# Shaping a minibinder against a Streptomyces ArsR/SmtB transcription factor

The surface covered by this binder has two main parts. One is a stretch near the target's N terminus, rich in small and hydrophobic side chains. The other is a pair of strands and a neighboring helix, where arginines and a lysine surround valine. The target is an ArsR/SmtB family transcription factor from Streptomyces, and the binder is a helical protein of 71 residues.

Target sequence: MKNEHPSCVVIQYAARGTVPDEQLTVRDLHHRLMALTSPARMELCRHLLGEPITTSELAARLGSSEPQVSRSLRILREAGLVRSTRDGKLVRHRLATDVIRRLGHDVLATVGR

Starting binder: MSAEELFDRLERVVDRINRNYQANPAAYRPGGPPARRLREAARIYHQGLDALDERDYARLERKVERLERLA

Here is the predicted structure of the unmutated complex.
């Protein structure tokens, strides 16, 4: 079973705002929130709630092209909202639910500065 | 080189980066040189995953080489 602790697979968590002890700037929070403003990317996120899933499987579920899904995944990954891992010859993606769970706290912390 | 050898190289460099971090997390203070290098490595790693997803093994090898130089 994969270790969920950030320090065990650090390279997956080195997106902005996920490096341990890194303070989240207003700019970082803005980029994270902007990644979620697209209805298409929000719909993609619905399919990331279960088991880690490949780009091809996700494209099939959404009725979208693989390049379009890859672009959406990259935006979400750069915002720290998606984590991607190698599974042999495949790449699987999952939602960073720990980041999403903290989002309200991150907003309050940022505006209270 | 074979795909298997390339995957082994990728696994080894990722393990080394992770071990370096775990050996001294305090060195990775936000904005410092080690943290910036780790973020660069993460960027290259994910470009490698994109290459793998597209089955572009030549590009994947170039990303693994870059990771090896950073690690």
């Amino acid at each position: 079973m994969k270790n969920e602790h950030p320090s065990c697979v650090v390279i997956q968590y080195a997106a902005r705002g996920t490096v341990p002890d890194e303070q989240l700037t207003v700019r970082d929070l803005h980029h994270r929130l902007m990644a979620l403003t697209s209805p298409a990317r929000m719909e993609l996120c619905r399919h990331l709630l279960g088991e880690p899933i490949t780009t091809s499987e996700l494209a099939a579920r959404l009725g979208s092209s693989e390049p379009q899904v890859s672009r959406s995944l990259r935006i979400l990954r750069e915002a720290g909202l998606v984590r991607s891992t190698r599974d042999g010859k495949l790449v699987r993606h999952r939602l960073a639910t720990d980041v999403i769970r903290r989002l309200g706290h991150d907003v309050l912390a940022t505006v209270g500065r | 080189m074979s795909a298997e050898e390339l995957f082994d190289r990728l696994e080894r460099v990722v393990d080394r980066i992770n071990r370096n971090y775990q050996a001294n997390p305090a060195a990775y203070r936000p904005g410092g040189p080690p943290a910036r290098r780790l973020r660069e490595a993460a960027r290259i790693y994910h470009q490698g995953l994109d290459a793998l997803d597209e089955r572009d093994y030549a590009r994947l090898e170039r990303k693994v080489e870059r990771l090896e130089r950073l690690a």

All structures here are computer models, and every effect on binding is predicted from them rather than measured.

At the start, the binder's first helix reaches from target Arg86 and Lys89 to the backbone of target Cys8 and Val10. Its second helix runs from target Val10 and Ala14, past Arg74 and Arg77, to Val91. Each variant is made from the best design so far and compared with it.

## Leucine in place of Ala35

Leucine in place of Ala35 is predicted to enhance affinity. The alanine, in the binder's second helix, has no steady contact, whereas leucine reaches target Val19. Binder Arg39 also gains a hydrogen bond to the backbone of target Ala14, although binder Asn18 and Gln22 lose bonds to the target's backbone. Covering a hydrophobic side chain plausibly outweighs those losses. Leu35 is carried forward.

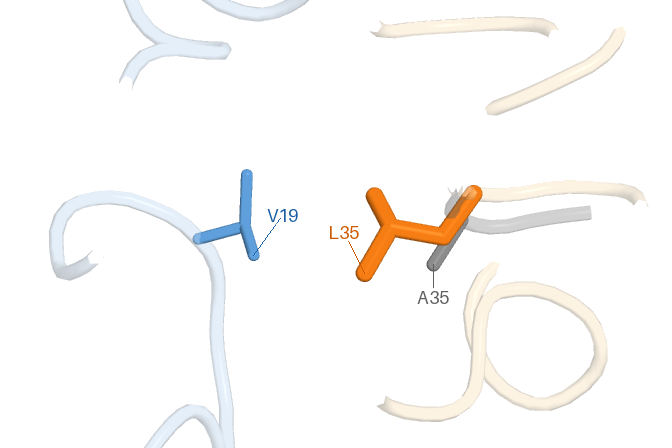
Leucine in place of Ala35 near target Val19, with the old side chain gray, the new one orange and target residues blue. Only one of the repeated predictions is pictured each time, with dashes for its possible hydrogen bonds; only those that persist from model to model count as bonds in the text.

## Isoleucine in place of Asn18

The variant with isoleucine in place of Asn18 is expected to engage the target less strongly than the best design so far. In the current model this first-helix asparagine only grazes target Pro6 and Val10, while isoleucine rests against Ser7 and Val10. Despite that packing, isoleucine cannot hydrogen bond to the exposed target backbone as asparagine does in the starting design, which may explain the loss. Asn18 stays.

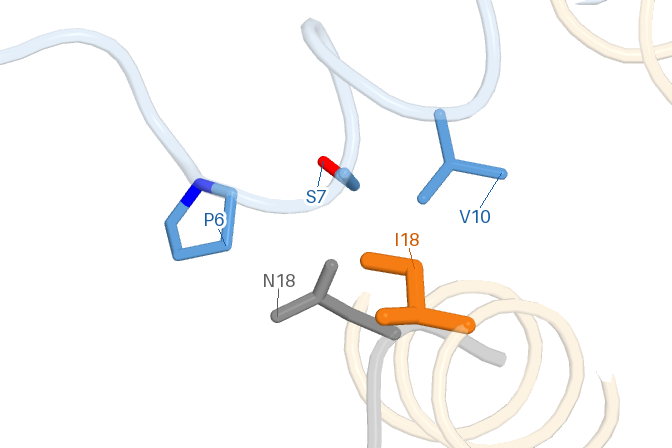
Isoleucine in place of Asn18, beside target Pro6, Ser7 and Val10.

## Phenylalanine in place of Leu10, glutamate in place of His46, histidine in place of Arg55

Together, these substitutions hurt predicted binding badly. Beforehand, binder Leu10 brushes target Arg86, binder His46 lies against target Arg77, and binder Arg55 has no steady partner. The variant yields no reliable bound structure, so contacts cannot show which substitution is responsible. None is kept.

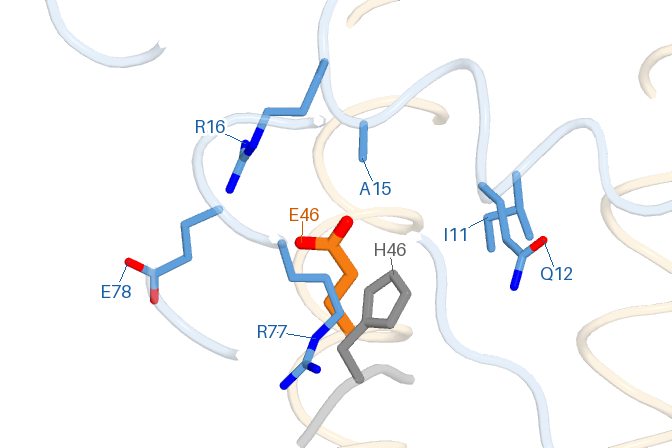
Glutamate in place of His46, with target Ile11, Gln12, Ala15, Arg16, Arg77 and Glu78.

## Histidine in place of Phe7

With histidine in place of Phe7, much of the computed affinity is lost. The phenylalanine, early in the first helix, lies against target Arg86 and Lys89. Histidine keeps only Arg86, and binder Leu52 loses Lys89 too. The long hydrocarbon stems of these target side chains appear to suit a nonpolar ring better than a smaller, polar one. Phe7 stays.

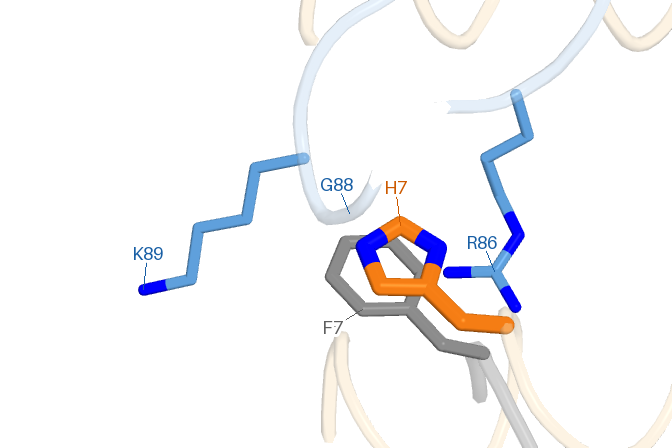
Histidine in place of Phe7, near target Arg86, Gly88 and Lys89.

## Histidine in place of Asn18, valine in place of Leu38, tyrosine in place of Arg39

With these substitutions, the modelled binder holds the target far less firmly. His18 touches target Val10, but the shorter Val38 barely reaches it. Tyr39 rests on target Ala14, giving up the arginine's salt bridge to target Glu22 and its hydrogen bonds to the backbone of Ala14 and Ala15. The binder shifts, and new salt bridges to target Arg86 and Glu66 evidently do not compensate. The blame cannot be divided, and all three are dropped.

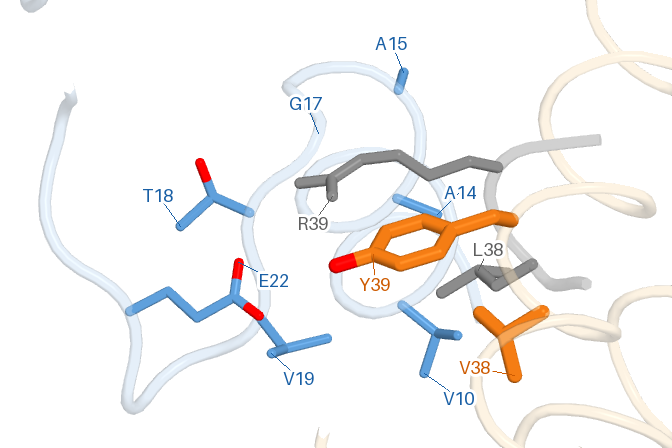
Tyrosine in place of Arg39 and valine in place of Leu38, with target residues including Val10, Ala14, Ala15 and Glu22.

## Aspartate in place of Glu11

For aspartate in place of Glu11, the predicted call is better. The glutamate, in the first helix, hardly touches target Arg86, whereas aspartate forms a salt bridge with it. Binder Arg55 also gains a hydrogen bond to the backbone of target Lys89. The charge is unchanged, so the benefit probably comes from how the shorter side chain positions it. Asp11 joins Leu35 in the best design so far.

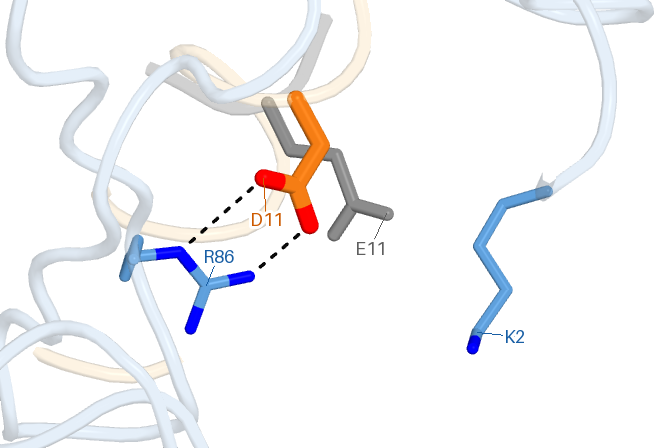
Aspartate in place of Glu11, with target Lys2 and Arg86.

## Phenylalanine in place of Asn18

Phenylalanine in place of Asn18 seems to diminish affinity in the model. In the updated design, the asparagine bonds to the backbone of target Cys8 and Val10 and touches Val9. The ring trades those bonds for packing against target Pro6, Ser7 and Val10, while binder Leu38 loses Val10. As with isoleucine, hydrophobic contact looks like a poor replacement for an amide. Asn18 stays.

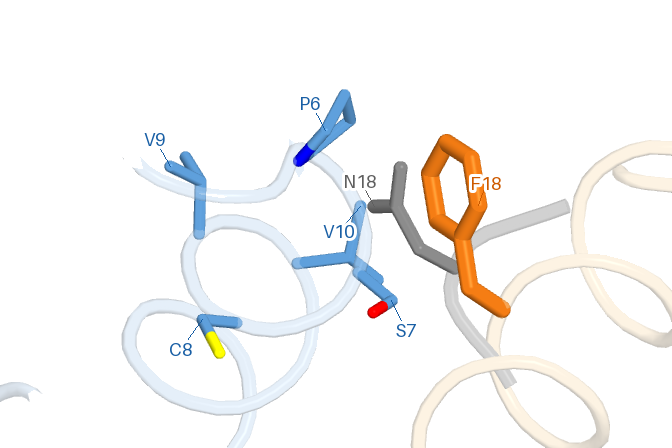
Phenylalanine in place of Asn18, along target Pro6 through Val10.

## Proline in place of Leu35

The variant with proline in place of Leu35 is predicted to engage the target less strongly. Leucine's contact with target Val19 is by now light, and proline has no steady contact at all. The salt bridge from binder Arg39 to target Glu22 disappears, as does the bond from binder Arg55 to target Lys89. Proline lacks a backbone NH and may disturb the second helix. Leu35 stays.

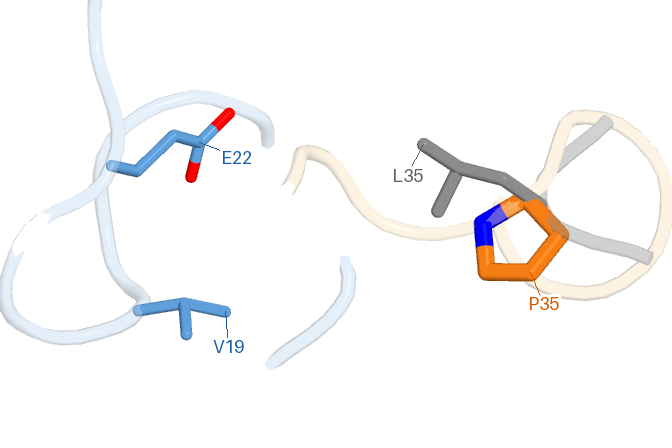
Proline in place of Leu35, near target Val19 and Glu22.

## Serine in place of His46

Serine in place of His46 is roughly neutral for predicted binding. Histidine, midway along the second helix, lies against target Arg77. Serine keeps that contact and adds hydrogen bonds to it, one involving backbone. Exposed hydrogen bonds compete with water, which may be why they bring no clear gain. The best design so far retains His46.

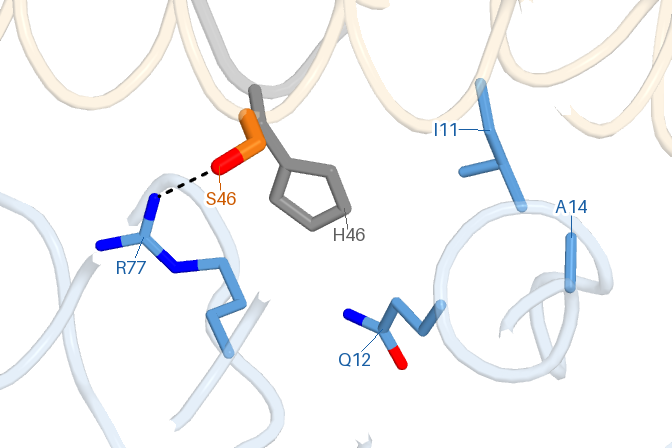
Serine in place of His46, with target Ile11, Gln12, Ala14 and Arg77.

## Tyrosine in place of Phe7, glutamate in place of Asp11, glutamine in place of Asn18

As a result of these substitutions, predicted affinity falls sharply. Tyr7 keeps target Lys89 but loses Arg86, and binder Leu52 loses Lys89. Glu11 undoes an earlier favorable substitution, although here it does bridge to target Arg86. Gln18 bonds to the backbone of target Val10 but not Cys8. The disturbance at position 7 recalls the histidine variant, but no single cause is isolated. None is kept.

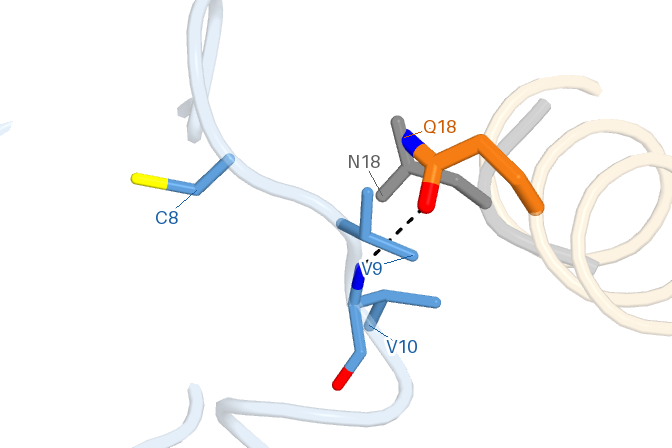
Glutamine in place of Asn18, beside target Cys8, Val9 and Val10.

## Glutamate in place of Phe7, arginine in place of Asp11, aspartate in place of His46

With these substitutions, the binder is expected to hold the target far less firmly. No dependable complex emerges, so explanations rest on the old contacts. Glu7 removes the ring that covers target Arg86 and Lys89, Arg11 puts a positive charge where an acid pairs with target Arg86, and Asp46 replaces the histidine against target Arg77. Lost packing and repulsion are both plausible, and the variant is discarded.

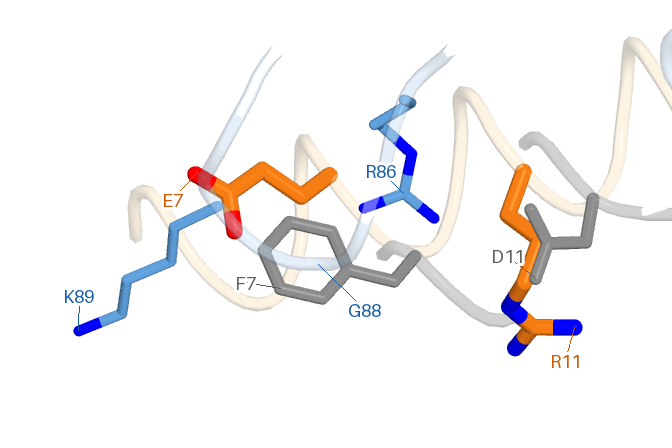
Glutamate in place of Phe7 and arginine in place of Asp11, with target Arg86, Gly88 and Lys89.

## Tryptophan in place of Asp11, tyrosine in place of Val14, phenylalanine in place of Ala42

The computed call for this trio is far worse, again without a trustworthy bound structure. Tryptophan removes the acid paired with target Arg86. Binder Val14 grazes target Val9 and Ile11, and binder Ala42 sits directly on target Ile11, so large rings at these positions may crowd the interface. None is carried forward.

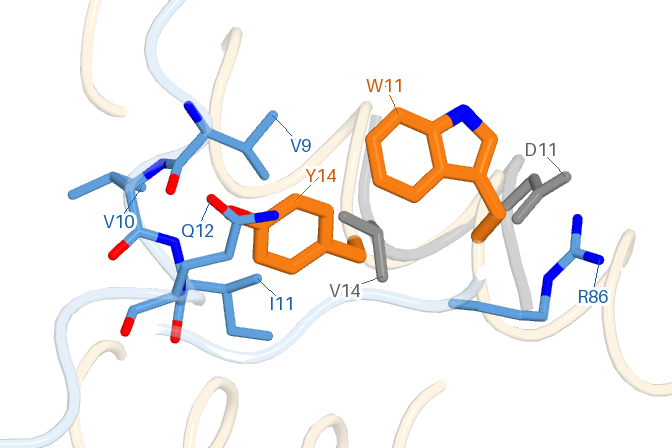
Tryptophan in place of Asp11 and tyrosine in place of Val14, laid onto the earlier design's pose, with target Val9 through Gln12 and Arg86.

## Lysine in place of Leu35, leucine in place of Ala42, tyrosine in place of Asp50

These substitutions are predicted to diminish affinity greatly. Lys35 loses the light touch on target Val19, while Leu42 still meets target Ile11. Tyr50 lies against target Arg77 but forfeits the aspartate's salt bridges to both Arg74 and Arg77. The binder moves, and its Tyr21 and Leu38 lose target Val10. Extra bulk, lost charge pairing or both could be responsible. All three are dropped.

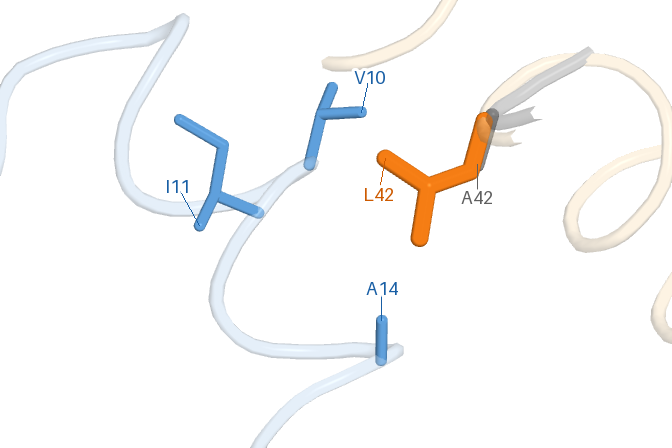
Leucine in place of Ala42, with the old binder laid onto the new pose, near target Val10, Ile11 and Ala14.

## Asparagine in place of Leu49

The variant with asparagine in place of Leu49 engages the target far less strongly in the prediction. This second-helix leucine lies across the target's strands, touching Ser84, Thr85, Arg86 and Val91. Asparagine is similar in size but polar, and it gives no credible bound structure. Leucine therefore looks like a hydrophobic anchor, and it stays.

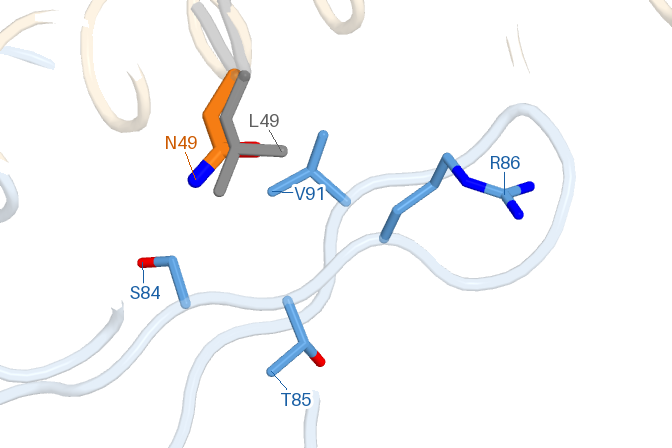
Asparagine in place of Leu49, laid onto the earlier design's pose, with target Ser84, Thr85, Arg86 and Val91.

## Phenylalanine in place of Leu52

Phenylalanine in place of Leu52 hurts modelled binding severely. Leucine, near the end of the second helix, fits against target Arg86, Lys89 and Val91. The ring keeps the last two but exchanges Arg86 for Leu90. Binder Phe7 and Arg55 both lose target Lys89, and binder Asn18 loses its bond to target Val10. The ring is probably too bulky for this spot, and Leu52 stays.

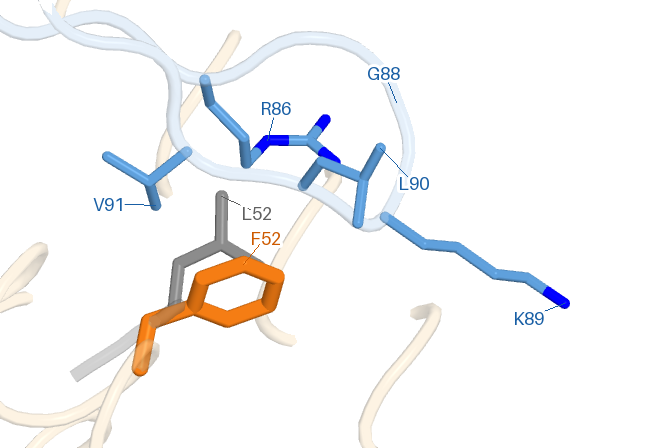
Phenylalanine in place of Leu52, with target Arg86 and Gly88 through Val91.

## Glutamate in place of Ile17, alanine in place of Arg39, glutamate in place of Asp50

With these substitutions, a large share of predicted affinity is lost. Glu17 brings a charge near hydrophobic target Ile11. Ala39 escapes the like charge of target Arg16 but gives up the salt bridge to Glu22 and the bond to the backbone of Ala15. Glu50 pairs with target Arg74 alone, where aspartate also reaches Arg77. Each could contribute, and none is kept.

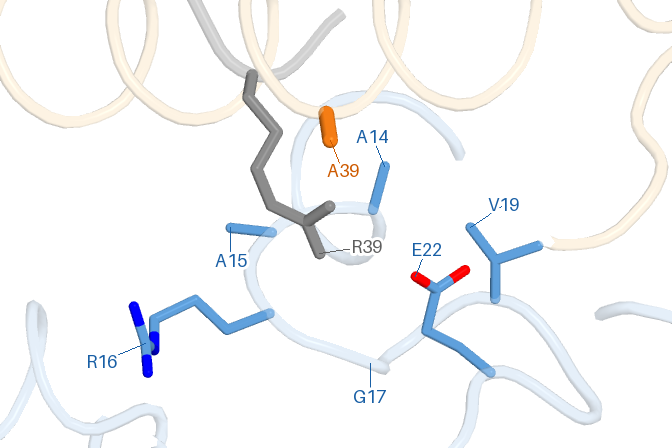
Alanine in place of Arg39, with target Ala14 through Gly17, Val19 and Glu22.

## Glutamine in place of Asn18, serine in place of His46, valine in place of Leu52

With these substitutions, the binder is predicted to hold the target more firmly. Gln18 preserves both hydrogen bonds to the backbone of target Cys8 and Val10, and packs against Val10 rather than Val9. Ser46 again bonds to target Arg77. Val52 keeps target Arg86 and Val91 while releasing Lys89.

Serine alone is about neutral, and glutamine also appears in a much poorer combination, so the gain belongs to the set. The contacts do not clearly explain it. All three are carried forward.

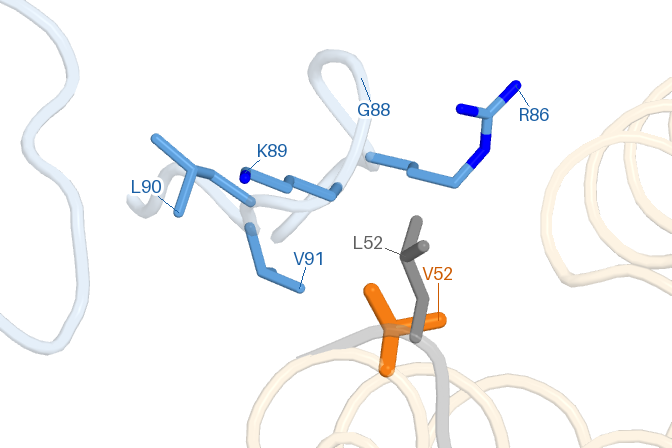
Valine in place of Leu52, with target Arg86 and Gly88 through Val91.

## The resulting design

The best design overall carries Asp11, Gln18, Leu35, Ser46 and Val52. Its interface is modelled with confidence, and its predicted binding is far better than that of the starting binder.

Final binder: MSAEELFDRLDRVVDRIQRNYQANPAAYRPGGPPLRRLREAARIYSQGLDAVDERDYARLERKVERLERLA

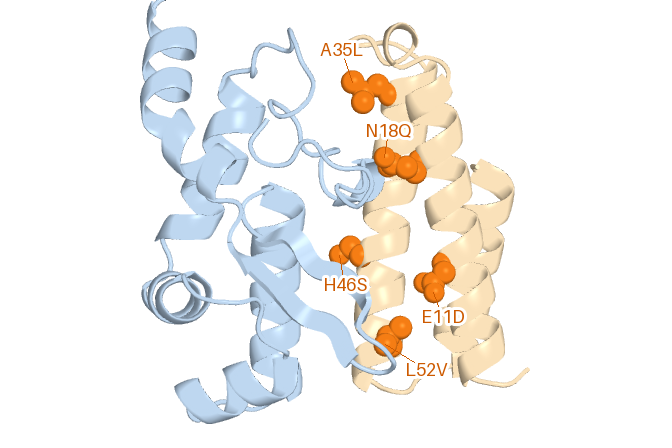
The whole final complex, with the target pale blue, the binder pale orange and side chains that differ from the start as orange spheres.

## What this target wants from a binder

On the target's strands, the predictions favor closely fitted nonpolar side chains: binder Leu49 over target Ser84 through Arg86 and Val91, binder Phe7 against target Arg86 and Lys89, and valine or leucine at binder position 52. Along the N-terminal stretch, they favor leucine at binder position 35 near target Val19, and an amide at position 18 that can bond to the target's backbone. Binder Tyr21, Leu38, Ala42 and Tyr45 cover target Val10, Ile11 and Ala14, though none is tested alone.

Among charged residues, the models favor aspartate at binder position 11, facing target Arg86. They also retain binder Asp50 between target Arg74 and Arg77, and binder Arg39 against target Glu22, on evidence from combined substitutions only. Binder position 46 accepts histidine or serine.

The predictions argue against polar replacements at binder positions 7 and 49, hydrophobic ones at 18, proline at 35 and a bulky ring at 52. More tentatively, they discourage a positive charge at 11, acids at 46 and large side chains at 14 and 42.